# Substitutions in a minibinder for a DUF2911 domain-containing protein

The binder covers a surface of this DUF2911 domain-containing protein built mostly from loops, where positively charged side chains lie among nonpolar ones and exposed backbone.

Target sequence: MKRLLLSFGLAALVTASTFSASAQMKKKAPLSPPEQVSAMANGQTISIKYSSPRVRGREGHIFGPGGLISHDVHYPVWRAGANAATTLTTTADLTIGHLEVPKGTYTLFVNIKDPNHWVLIVNKETGEWGLAYKAADDLGSVPMHMHKPKHMIEDLVWKIKINDQGKGKLVLAWENHKASVPFRMH

Starting minibinder, 64 residues: SIERLRRLLANPKFREALALFIQALREYIAARRSGSPAAIKAARRELEIRYDDLEDEAFNVPDN

Computed backbone of the complex, before any changes:
């Protein structure tokens, strides 16, 4: 909001001429479409709902100082998505890295302060207000394993992999960063 | 800056995103006046989408 306030004042001047057109422009697809990924083991489900931002020709300008994400209000704590909060839902208790995560719904954030050592944050917020990060609501945090993807990744993606013994990993990848954390479903 | 704003307004994608944001803001105001919690929630979600899209388009416009 803050960096667009000057544009909003000028937008008021333009509004009269563009307002009729904007009434016809509803329902345009978001630049960051909604996505969901799920996995199942032994009748139990783990899923992540998120919105997937695109690089859009801005390679090298997503992460780090002056990058797209540096404008997030809680930077370097990042919502690891766009629009709505990134949420994790599990029907079973999990251990993510060393962190015990009871069954339920949580919001995911990632601390990206160190580009070589991202930290997954599991937040207890259970509503649709996960855009408002409060450290007091953190259940805990887990260091992530960093990998360099083979190719630049255009669409931010979450993946969940799990075997029939309930052992798995969560993977987050975008642009030139790929991070993972092991988990066990109980 | 005024120069930055001029470049933004010269960009067709930014103008489109701005129009959508303004419309979402007007609909949010109308939903607030209606007092309907469901209408407010839906309008706020749309406003958040259009705000993020507008920021994304602004970032995609070169500074100079």
């Amino acid at each position: 909001m803050k960096r667009l306030l000057l544009s909003f004042g000028l937008a008021a001047l333009v509004t009269a001429s563009t307002f009729s057109a904007s009434a016809q422009m509803k329902k345009k697809a978001p630049l960051s479409p909604p996505e969901q990924v799920s996995a199942m083991a032994n009748g139990q489900t783990i899923s992540i709902k998120y919105s997937s931002p695109r690089v859009r020709g801005r390679e090298g300008h997503i992460f780090g100082p002056g990058g797209l994400i540096s404008h997030d209000v809680h930077y370097p704590v990042w919502r690891a998505g766009a629009n709505a909060a990134t949420t994790l839902t599990t029907t079973a208790d999990l251990t993510i890295g060393h962190l015990e995560v009871p069954k339920g719904t949580y919001t995911l954030f990632v601390n990206i302060k160190d580009p070589n050592h991202w930290v997954l944050i599991v937040n207890k917020e259970t509503g649709e207000w996960g855009l408002a990060y409060k450290a007091a609501d953190d259940l805990g945090s887990v260091p992530m394993h960093m990998h360099k993807p083979k190719h630049m990744i255009e669409d931010l993606v979450w993946k969940i992999k799990i075997n029939d013994q309930g052992k798995g990993k969560l993977v987050l990848a975008w642009e030139n960063h790929k991070a993972s954390v092991p988990f066990r479903m109980h | 800056s005024i120069e930055r704003l001029r470049r933004l307004l010269a960009n067709p994608k930014f103008r489109e995103a701005l129009a959508l944001f303004i419309q979402a803001l007007r609909e949010y105001i109308a939903a607030r006046r209606s007092g309907s919690p469901a209408a407010i929630k839906a309008a706020r979600r749309e406003l958040e989408i259009r705000y993020d899209d507008l920021e994304d388009e602004a970032f995609n416009v070169p500074d100079n």

All structures and effects on binding here are computed, not measured. Each step modifies the parent sequence, meaning the best design so far.

## Step 1: D53F

Problem. Binder D53, in helix 3, rests against target L31 and hydrogen-bonds to its backbone. How does phenylalanine fare here?

Solution. The predicted loss is large, and no reliable pose emerges. Losing the hydrogen bond is a plausible cause.

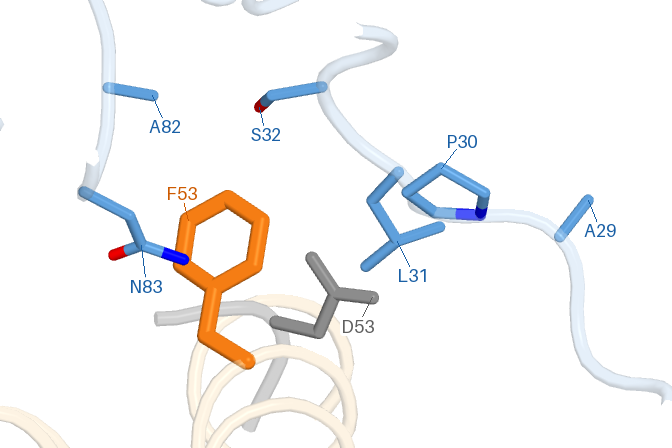
D53F (old side chain gray, new orange) beside target A29, P30, L31 and S32 (blue). Dashes in these pictures mark polar contacts in a single prediction; the discussion ignores those that don't recur across predictions.

## Step 2: D53A

Problem. What if binder D53 gives way to a small alanine beside target L31?

Solution. It ranks far lower, with no dependable placement. Alanine adds no bulk, so crowding alone cannot explain both results.

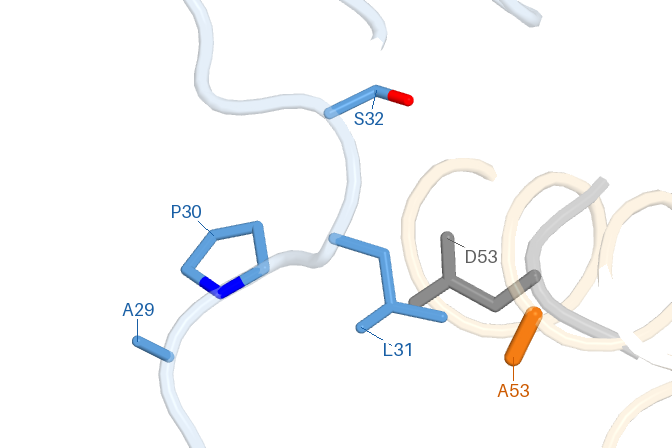
D53A beside target A29, P30, L31 and S32.

## Step 3: R50A

Problem. Binder R50, in helix 3, hydrogen-bonds to the backbone of target K28. What does alanine do?

Solution. The calculation disfavors it, though less than the D53 substitutions. The pose becomes uncertain, perhaps because a methyl group cannot supply that bond.

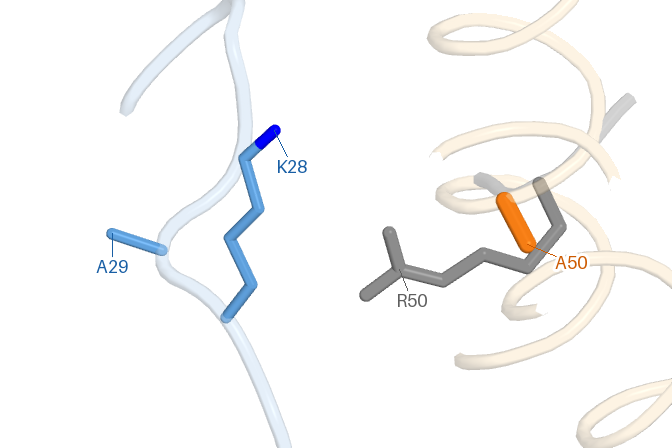
R50A near target K28 and A29.

## Step 4: D56F

Problem. Binder D56, in helix 3, touches target L31 and forms salt bridges with target R56 and R58. How does phenylalanine compare?

Solution. It is predicted to be very harmful, leaving the pose unresolved. A neutral ring probably cannot make up for two charge pairs.

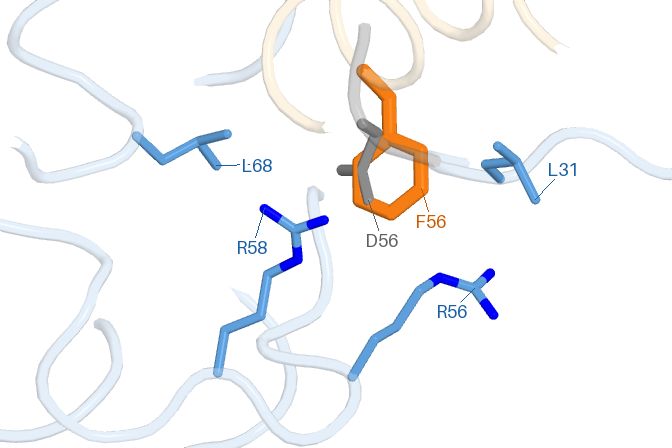
D56F among target L31, R56, R58 and L68.

## Step 5: Q23R+K41R+F59G

Problem. Binder Q23, in helix 2, grazes target S22. In helix 3, K41 has no steady partner, while F59 lies against target R58, G67, L68 and H71. What follows from two arginines and a glycine?

Solution. The variant ranks far lower and cannot be placed reliably. Removing the ring may contribute, as may adding positive charge near a basic surface.

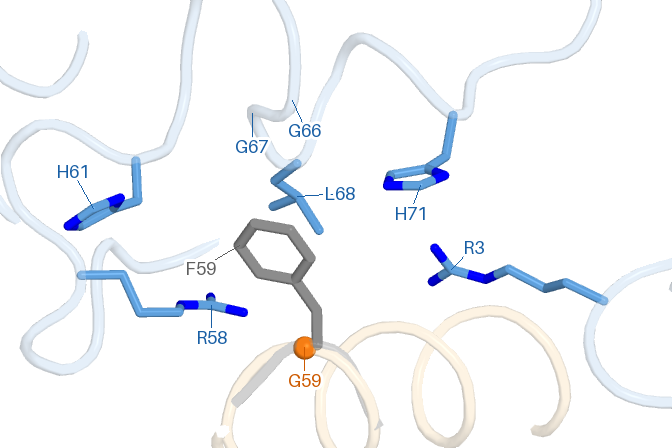
F59G, overlaid on the parent's pose, with target R58, G67, L68 and H71.

## Step 6: D53L

Problem. Leucine branches like aspartate but is nonpolar. How does it fare in place of binder D53, against target L31?

Solution. The calculation strongly disfavors it and finds no convincing pose. Similar shape is apparently insufficient without the polar group.

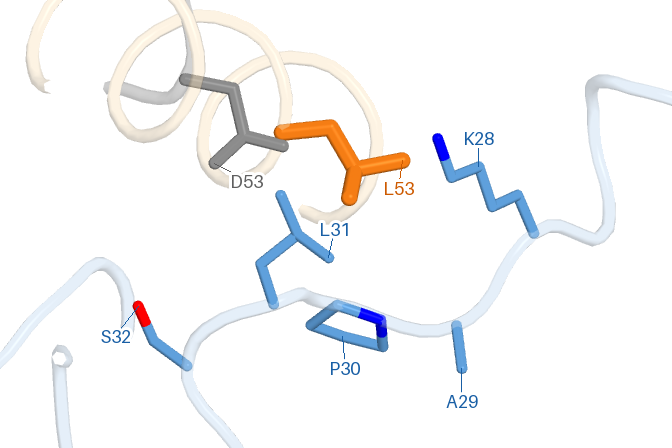
D53L beside target K28 through S32.

## Step 7: L8P

Problem. Binder L8, in helix 1, makes no lasting target contact. What does proline do there?

Solution. It is predicted to be harmless but no better, and is not kept. P8 also lacks a partner, while the pose shifts and binder F59 loses contact with target R58 and G67. Proline usually disrupts helices, so this position may matter little to the interface.

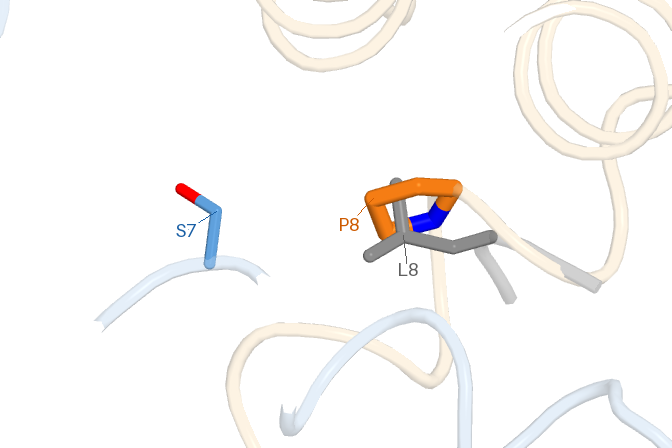
L8P with target S7.

## Step 8: L5W+R50Y+D56Y

Problem. Binder L5, in helix 1, has no steady contact, R50 bonds to target K28, and D56 pairs with target R56 and R58. What if all three become aromatic?

Solution. A large predicted loss follows, without a trustworthy pose. The missing polar contacts are likely contributors, though their shares cannot be separated.

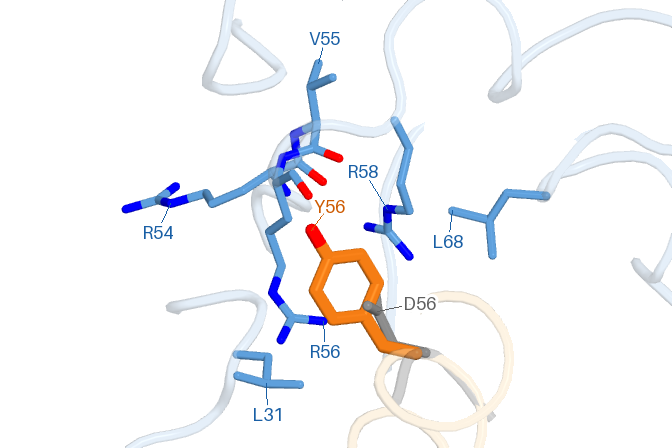
D56Y, overlaid on the parent's pose, with target L31, R56 and R58.

## Step 9: L5M+L9D+D53F

Problem. Binder L5 and L9, in helix 1, lack steady target contacts, while D53 bonds to target L31. How does this combination rank?

Solution. It ranks far lower, and its placement is uncertain. D53F alone was enough for such a drop, and the other substitutions do not rescue it.

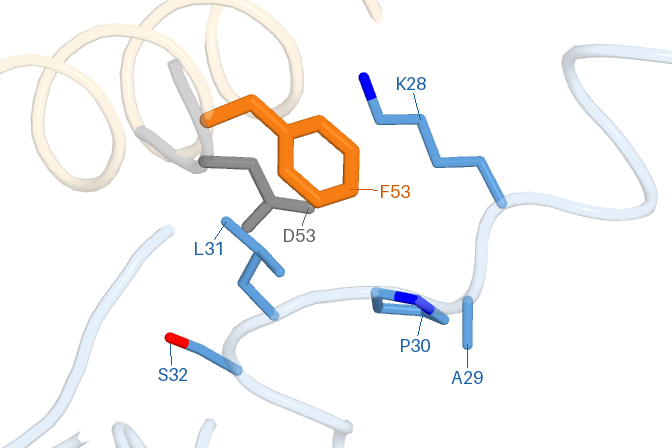
D53F beside target K28 through S32.

## Step 10: R44W+R50Y+Y51W

Problem. In binder helix 3, R44 brushes target W129, R50 bonds to target K28, and Y51 has no consistent partner. What do these large rings bring?

Solution. Together they are strongly disfavored, with no clear pose. Losing the R50 bond or adding bulk could be responsible.

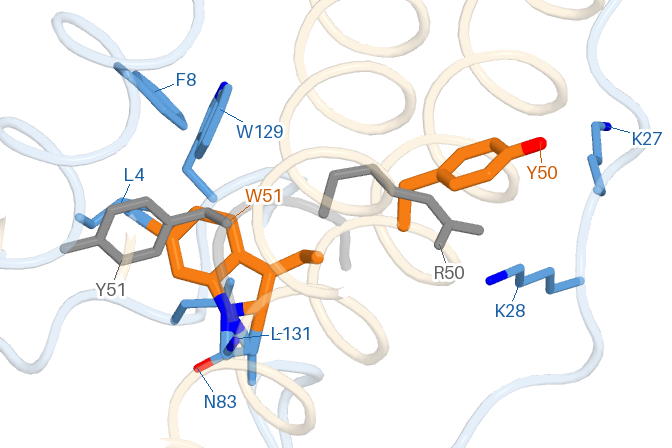
Y51W and R50Y with target K28, N83, W129 and L131.

## Step 11: I49V

Problem. Binder I49, in helix 3, sits against target P30 and N83. What happens with valine, one carbon smaller?

Solution. The ranking is essentially unchanged, and the parent sequence stays. V49 keeps both contacts, suggesting the extra carbon is dispensable. In the shifted pose, binder L9 meets target L13 and binder Y51 hydrogen-bonds to the backbone of target R3.

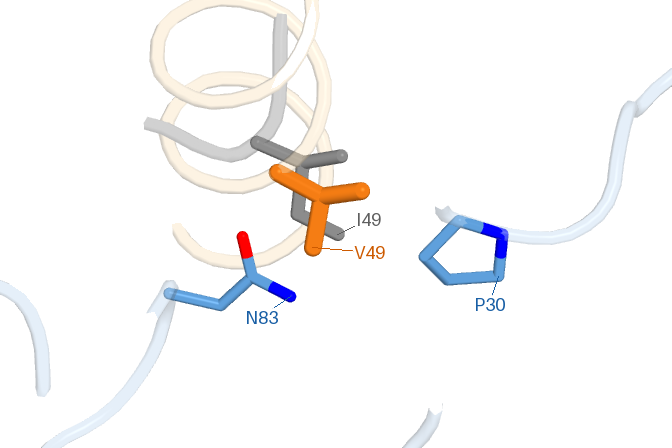
I49V beside target P30 and N83.

## Step 12: R45Q+D56F+F59G

Problem. In binder helix 3, R45 skims target A84, D56 pairs with target R56 and R58, and F59 covers the patch around target L68. What does replacing all three do?

Solution. The predicted loss is large and the pose unreliable. This fits the result for D56F alone, leaving the other contributions unknown.

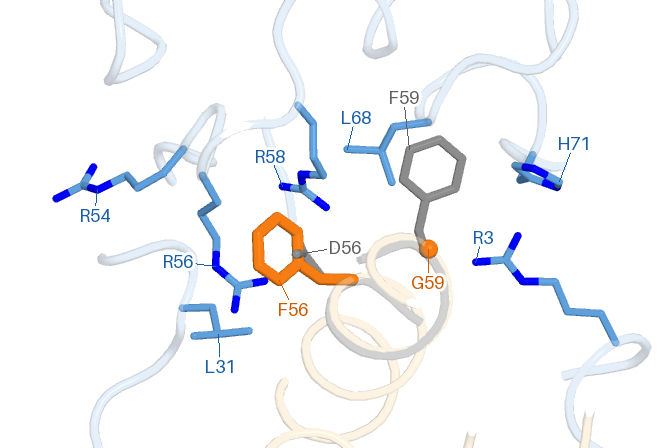
F59G and D56F, overlaid on the parent's pose, with target R56, R58, L68 and H71.

## Step 13: F59G

Problem. Binder F59 contacts target R58, G67, L68 and H71. How does glycine fare as the only substitution?

Solution. It ranks lower, with no secure placement. Glycine removes the packing surface and may loosen the helix. The drop is smaller than in step 5, suggesting that one or both arginines there added to the cost.

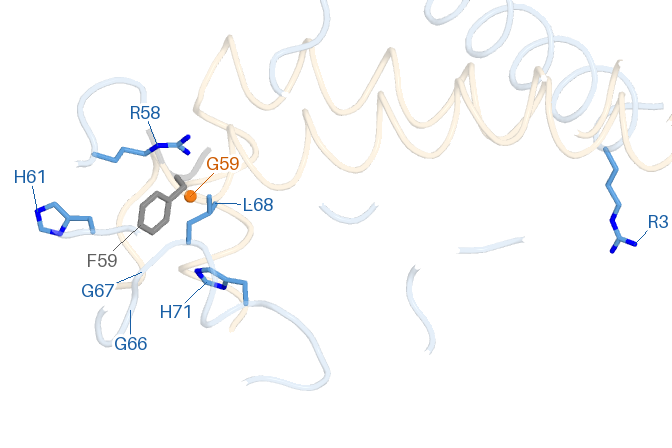
F59G with target R58, G67, L68 and H71.

## Step 14: D53E

Problem. Binder D53 bonds to the backbone of target L31. What about glutamate, equally charged and one carbon longer?

Solution. It is predicted to be very harmful, yielding no credible pose. Together with the other D53 variants, this suggests the site needs a polar group at aspartate's exact reach.

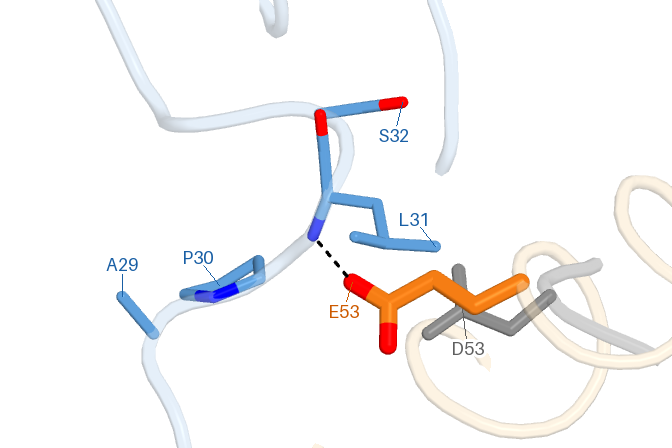
D53E beside target A29, P30, L31 and S32.

## Step 15: E48Q

Problem. Binder E48, in helix 3, makes only glancing contact with target N83. What does its neutral amide counterpart do?

Solution. E48Q gives a predicted gain and enters the parent sequence. The pose shifts, and Q48 settles against target N83. An amide may be easier than a charge to tuck into this part of the interface.

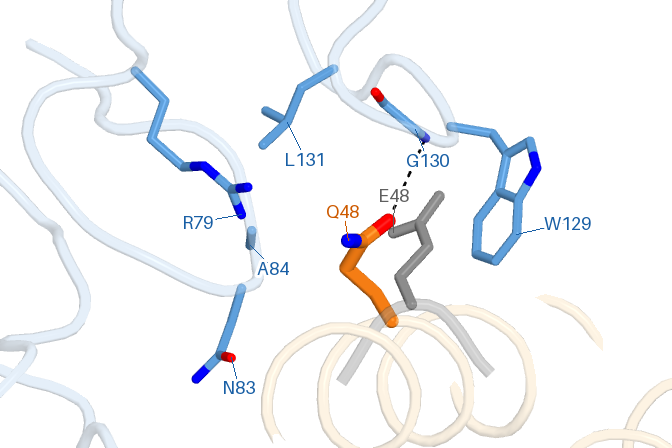
E48Q with target R79, N83, W129 and L131.

## Step 16: Q23E+S36N+R45E

Problem. Binder Q23 now grazes target A21, while binder S36, in a loop, and R45 have no steady partners. How do these substitutions fare on top of E48Q?

Solution. The calculation favors the set, and all three are carried forward. As the pose shifts, binder E23 meets target A23, binder Q48 gains target L131, and binder R44 leaves target W129. Added negative charge may suit the basic surface, but no single substitution can be credited.

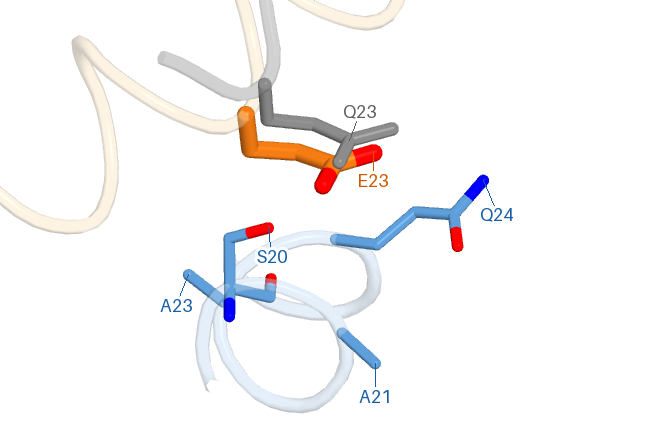
Q23E near target S20, A21, A23 and Q24.

## Step 17: E55K

Problem. Binder E55, in helix 3, lightly brushes target H71. What does reversing its charge do?

Solution. E55K is predicted to be helpful and is kept. The pose shifts, yet K55 still only skims target H71, so the contacts do not explain the gain.

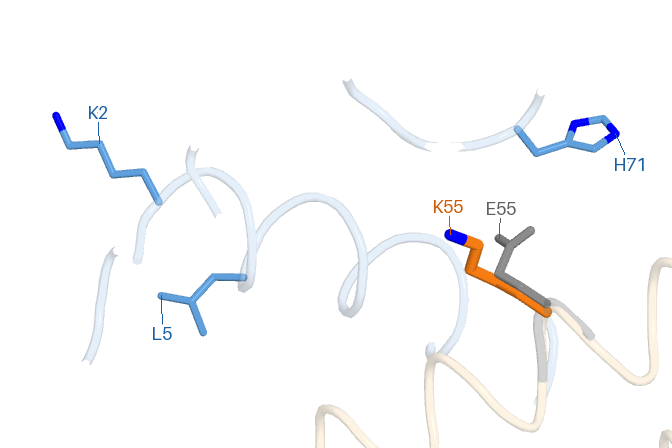
E55K with target K2, L5 and H71.

## What the target wants from a binder

The best design carries Q23E+S36N+R45E+E48Q+E55K and ranks far higher than the start, with a confidently predicted interface.

Final sequence: SIERLRRLLANPKFREALALFIEALREYIAARRSGNPAAIKAAREELQIRYDDLKDEAFNVPDN

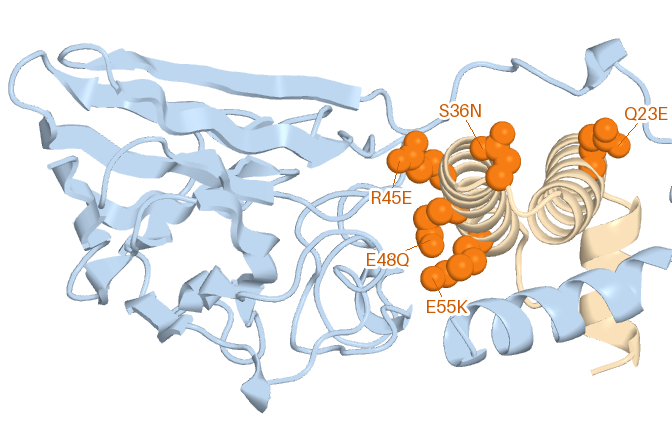
The final complex, with the target pale blue, the binder pale orange and the substituted side chains as orange spheres.

The predictions favor an acidic face on binder helix 3. D53 bonds to the backbone of target L31, and D56 pairs with target R56 and R58. Binder D52, E57 and, from helix 2, E16 pair with target R79, R56 and K28 respectively, though these three were never varied.

Around that core, the calculations favor arginine at binder position 50 for the backbone of target K28, phenylalanine at 59 for the patch around target L68, isoleucine or valine at 49, and neutral glutamine at 48 beside target N83. The final model also pairs binder R44 with target E128 and hydrogen-bonds binder N60 to target R58.

The predictions disfavor replacing binder D53, even with glutamate, putting a ring at 56, or stripping the side chain from 50 or 59. They favor keeping that core and adjusting the lightly engaged positions around it.